Side-chain swaps in a minibinder against a Rieske domain-containing protein

Target, a Rieske domain-containing protein: MAESGFEKVAETSELSPGEMKSVQLSQEELCLANVDGNFYAIENSCSHMGGPLASGELDGEQVECPLHGAIFNVVTGEVQNPPARDGVQAREVRISGNDILVGPPKP

Starting binder: GPNSYAYYIAFMIQVYEVLKGKPVDYKELKENAKVFIEYLEKGELDDKEDLEILKEHLKKLEKRLKGKNTIMVNFIKEIIAEIKAQLKKLQ

All structures and binding effects described here are computed predictions, and none is an experimental measurement.

1. The starting binder, the first reference, receives S4P, I9V, N74D and A85K. Of the original residues, only I9 has steady target contacts, against P52 and L67. The variant is a far poorer predicted binder, with no reliable pose. Proline may disturb helix 1, but no swap can be singled out.

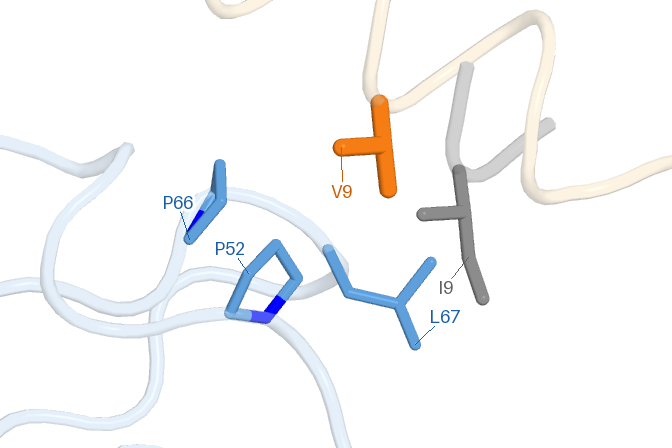
I9V near target P52, P66 and L67, with the old side chain gray, the new orange and target residues blue. Only one of the repeated predictions is pictured each time, with dashes for its possible hydrogen bonds; the text goes by what most predictions agree on, which may be fewer bonds.

2. R64D replaces a helix 3 arginine that forms salt bridges with target E57 and E64. The modelled interface deteriorates sharply, and the binder's placement becomes uncertain. Aspartate probably turns attraction to these glutamates into repulsion.

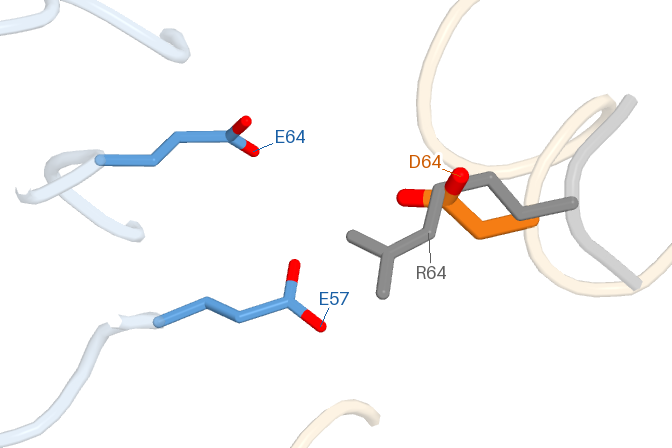
R64D laid onto the reference pose, with target E57 and E64.

3. I9V is tried alone, shortening the helix 1 side chain that lies against target P52 and L67. It outperforms the reference by a wide margin in silico and replaces it. V9 touches only target L67, which binder H57 now also packs against. Removing a methylene group may let the helices settle more comfortably. The loss in step 1 thus seems to involve the other swaps.

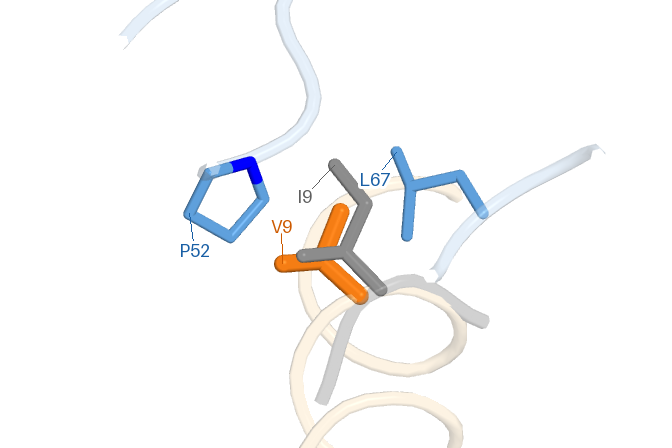
I9V with target P52 and L67.

4. V9W and Y16F both alter helix 1. V9 rests on target L67, while Y16 covers target G56, E57, E64 and P66 and hydrogen-bonds to that E64. Predicted binding is much weaker, with no dependable pose. Tryptophan may be too bulky here, although the missing tyrosine hydroxyl could contribute.

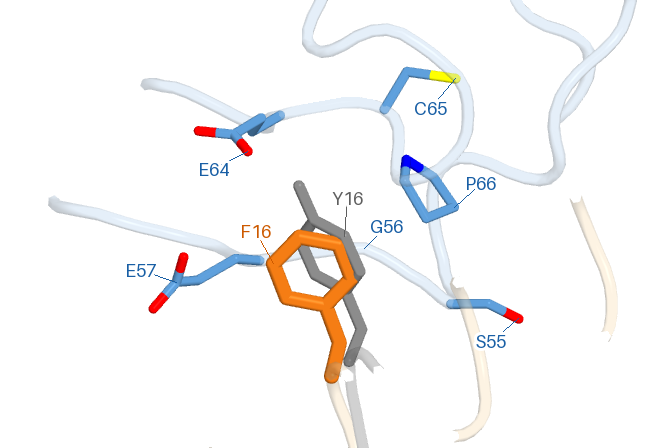
Y16F laid onto the reference pose, with target S55 to E57 and E64 to P66.

5. This step combines V9I, at the contact with target L67, with E56A, I71K and A85E, at positions lacking steady target contacts. The variant ranks lower. I9 still meets target L67. Binder K60 gains a salt bridge to target E64, while binder H57 gains contact with target G69 but loses its hydrogen bond to the target P66 backbone. The result fits a preference for valine, without isolating it.

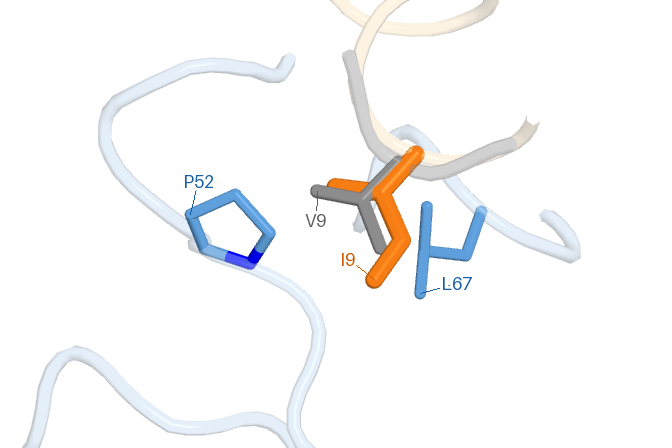
V9I with target P52 and L67.

6. V9A, M12F, Y16F and H57R are made together. V9 and M12 touch target L67, Y16 bonds to target E64, and H57 lies against target L67 and H68 while hydrogen-bonding to the target backbone at P66 and L67. The design underperforms badly in silico, yielding no trustworthy complex. Reshaping so much of the surface around this target loop probably spoils the fit.

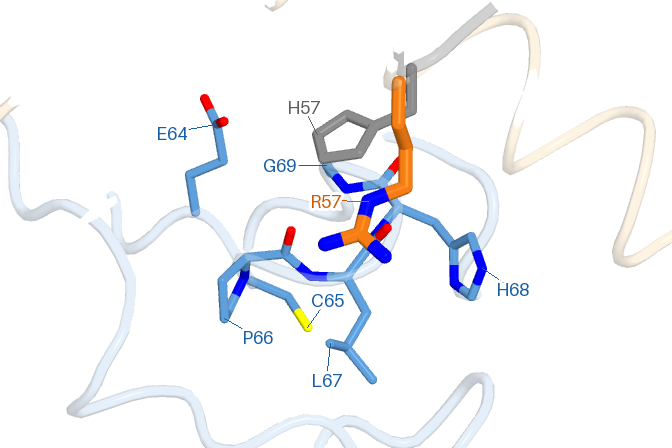
H57R laid onto the reference pose, with target E64 to G69.

7. Y16F is paired with E49Y in helix 3. Y16 hydrogen-bonds to target E64, and E49 forms a salt bridge with target R85. The pair is predicted to bind more weakly. F16 preserves the ring's packing but lacks the hydrogen bond, and Y49 makes no steady contact. Either lost polar interaction could be responsible.

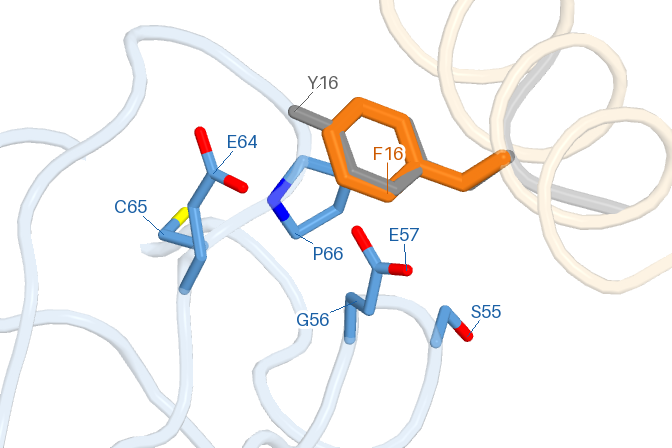
Y16F with target S55 to E57 and E64 to P66.

8. Y16E comes with I53L, L54V and R64Q in helix 3. Y16 and R64 engage target E57 and E64, I53 packs against target H68 and P83, and L54 just grazes target H68. The variant ranks far lower and cannot be placed reliably. Adding negative charge and removing positive charge beside the target glutamates is a plausible cause, though the aliphatic swaps may also matter.

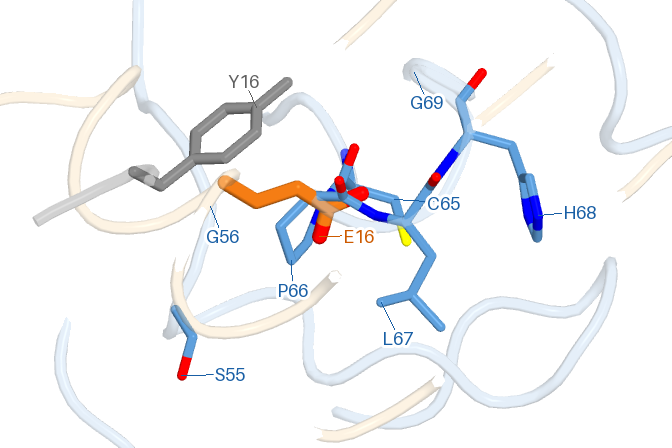
Y16E laid onto the reference pose, with target S55, G56 and C65 to G69.

9. Y16F alone removes the hydroxyl that bonds to target E64. The modelled interface deteriorates. F16 still covers target G56, E57, E64 and P66, so the lost hydrogen bond is the likely cost.

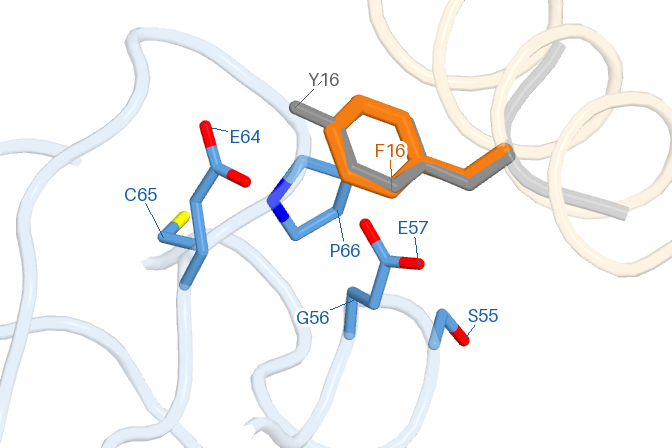
Y16F with target S55 to E57 and E64 to P66.

10. The swaps are Y8F, Y16F, V18I and K55S. In helix 1, Y8 packs against target L67 and hydrogen-bonds to its backbone, and Y16 bonds to target E64. Binder V18 and K55 have no steady target partners. This better predicted binder becomes the reference, carrying all four swaps. F8 now packs against target L67 and H68, and binder L54 also settles against H68. Binder F16 and R64 lose target E64, and binder H57 loses its packing on target L67. Better packing around target H68 may outweigh these losses, but the credit cannot be assigned to one swap.

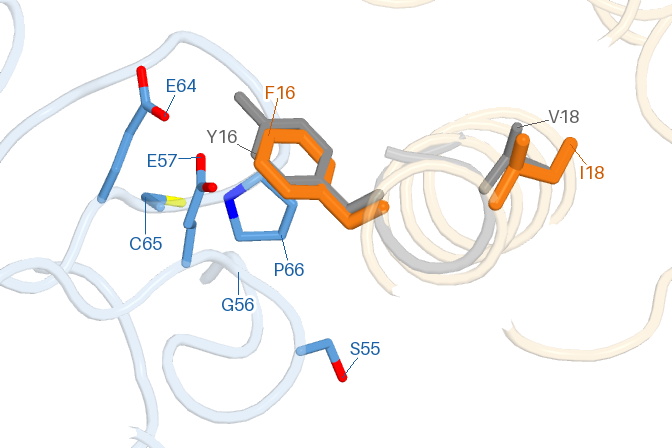
Y16F and V18I with target S55 to E57 and E64 to P66.

11. F8Y and L54I change neighbors of target H68, with F8 also touching target L67. The variant is predicted to bind far more weakly, without a credible pose. Since earlier references accommodated Y8, suspicion falls on isoleucine branching close to the helix backbone, but L54I is not tested alone.

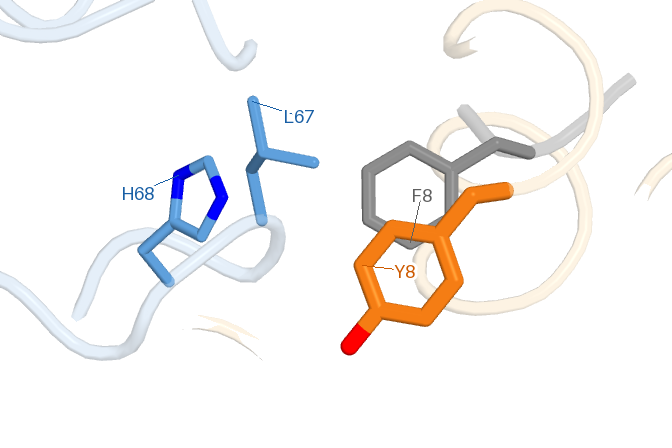
F8Y with target L67 and H68.

12. Next come F8L, I13P, H57R and R64H. F8 meets target L67 and H68, I13 meets target P52 and S55, H57 bonds to the target P66 backbone, and R64 pairs with target E57. The design ranks much lower, its binding geometry unresolved. Proline could break helix 1, and histidine is a weakly charged substitute for arginine, so several explanations are possible.

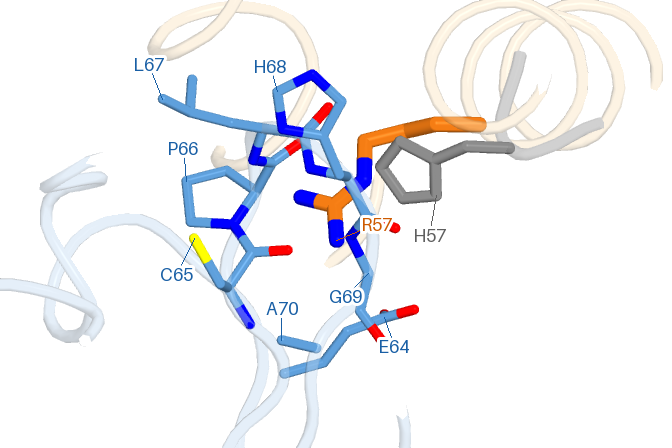
H57R laid onto the reference pose, with target E64 to A70.

13. I79A shortens a helix 4 residue with no steady target contact. Predicted binding is essentially unchanged, and the reference stays. A79 also lacks target contacts, and although binder R64 regains its salt bridge to target E64, no clear benefit follows.

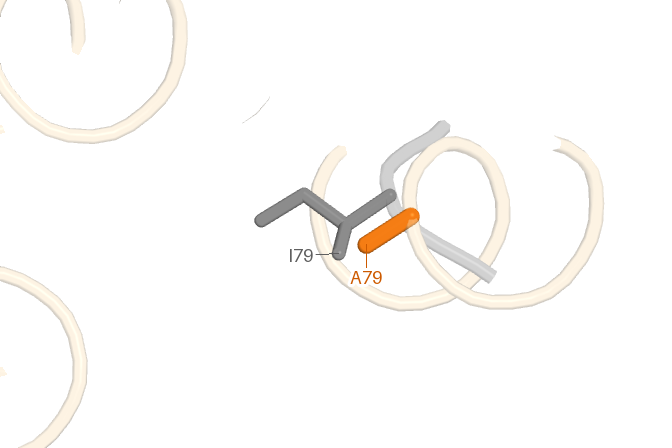
I79A, with no target residue near enough to draw.

14. F16Y is combined with T70K in helix 4. F16 lies on target G56, E57 and P66, whereas T70 has no steady target contact. The modelled interface improves, and both swaps pass into the new reference. Y16 again packs against and hydrogen-bonds to target E64, while K70 gains no partner. Step 9 points to the hydroxyl as the likely reason, though a contribution from K70 remains possible.

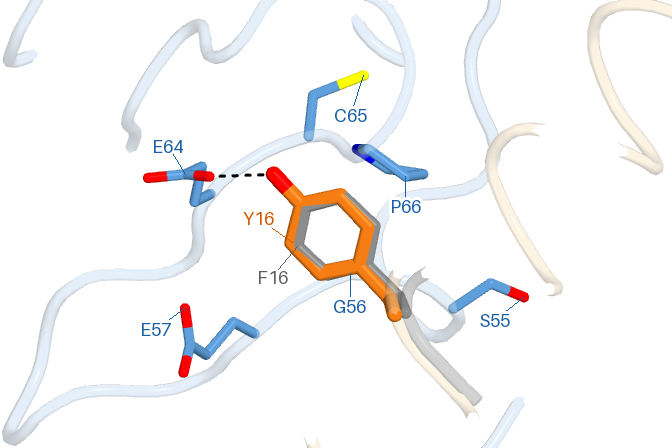
F16Y with target S55 to E57 and E64 to P66.

15. M12R replaces the helix 1 methionine resting on target P66 and L67. The result is a much poorer predicted binder with no convincing pose. Burying a charge against these nonpolar side chains is probably too costly.

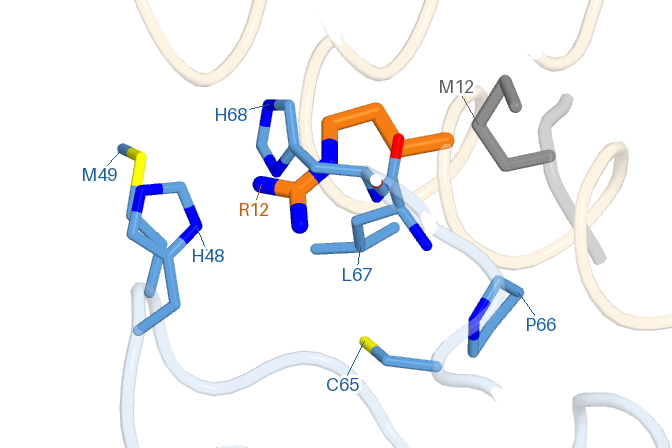
M12R laid onto the reference pose, with target H48, M49 and C65 to H68.

16. M12A, Y16P, I53Q and H57I alter both contacting helices. M12 touches target P66 and L67, Y16 bonds to target E64, I53 meets target H68 and P83, and H57 bonds to the target P66 backbone. In silico, the variant underperforms severely, and no firm pose emerges. Lost hydrophobic surface, lost hydrogen bonds and a proline within helix 1 may all contribute.

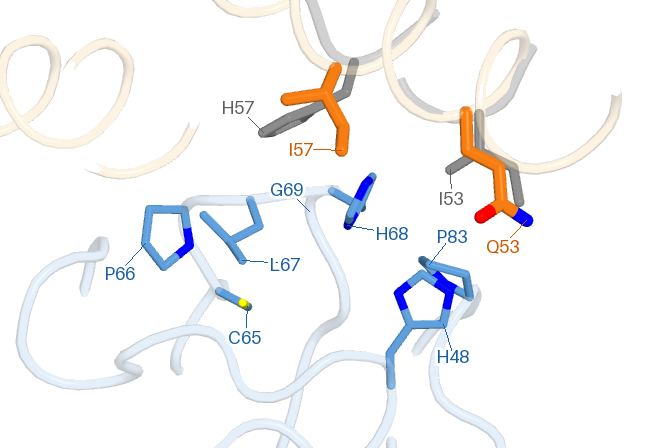
H57I and I53Q laid onto the reference pose, with target H48, C65 to G69 and P83.

17. E49L replaces a glutamate that only brushes target R85 in this reference. The variant ranks lower. L49 finds no steady partner, although binder Y5 gains packing against target M49. The contacts explain little, but losing a loose charge attraction would fit both this result and step 7.

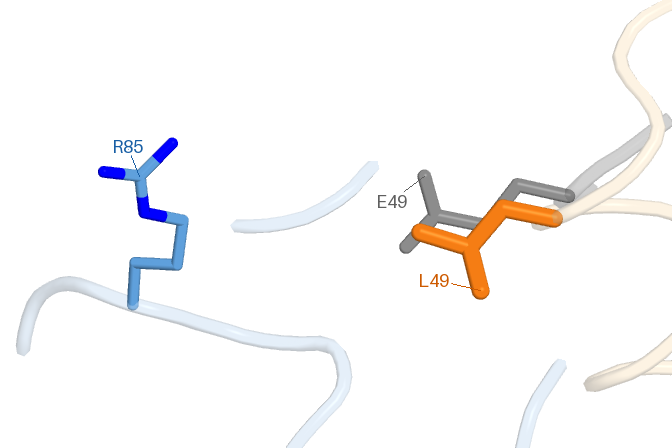
E49L with target R85.

18. I13V shortens the residue against target P52 and S55, and Y16M replaces the ring that covers target G56, E57 and P66 and bonds to target E64. Predicted binding weakens greatly, leaving no reliable pose. The swaps probably strip away packing at this end of helix 1, along with the hydrogen bond, but their effects cannot be separated.

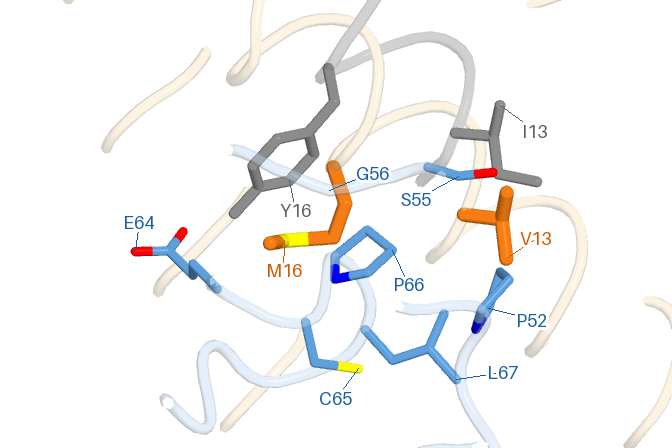
Y16M and I13V laid onto the reference pose, with target P52, S55, G56 and E64 to L67.

The best design is the reference from step 14, carrying Y8F, I9V, V18I, K55S and T70K. It has a confidently modelled interface and is predicted to bind far more tightly than the starting binder.

Final binder: GPNSYAYFVAFMIQVYEILKGKPVDYKELKENAKVFIEYLEKGELDDKEDLEILSEHLKKLEKRLKGKNKIMVNFIKEIIAEIKAQLKKLQ

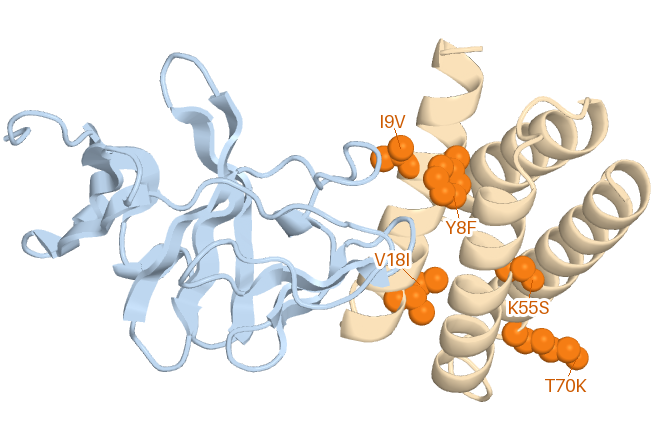
The final complex, with the target pale blue, the binder pale orange and side chains that differ from the start as orange spheres.

The predictions favor a closely fitted, mostly nonpolar surface on binder helices 1 and 3, around target P52, P66, L67 and H68. Compact valine outperforms isoleucine at binder position 9, and an uncharged methionine suits position 12. Binder F8, I13, I53 and L54 complete the packing, although they are only tested alongside other swaps.

Polar groups belong at the edges. The modelled interface favors tyrosine at binder position 16, for its ring and its hydrogen bond to target E64, and positive charge at binder position 64, facing target E57. Glutamate at binder position 49 is preferred near target R85. Binder Y5, K20 and H57 hydrogen-bond to the target backbone at M49, G56 and P66, respectively, though their individual value is untested.

The predictions argue most clearly against charge on the target's P66 and L67 patch and acid facing its glutamates. Less directly, they disfavor great bulk at binder position 9, replacement of binder H57 and proline in helix 1.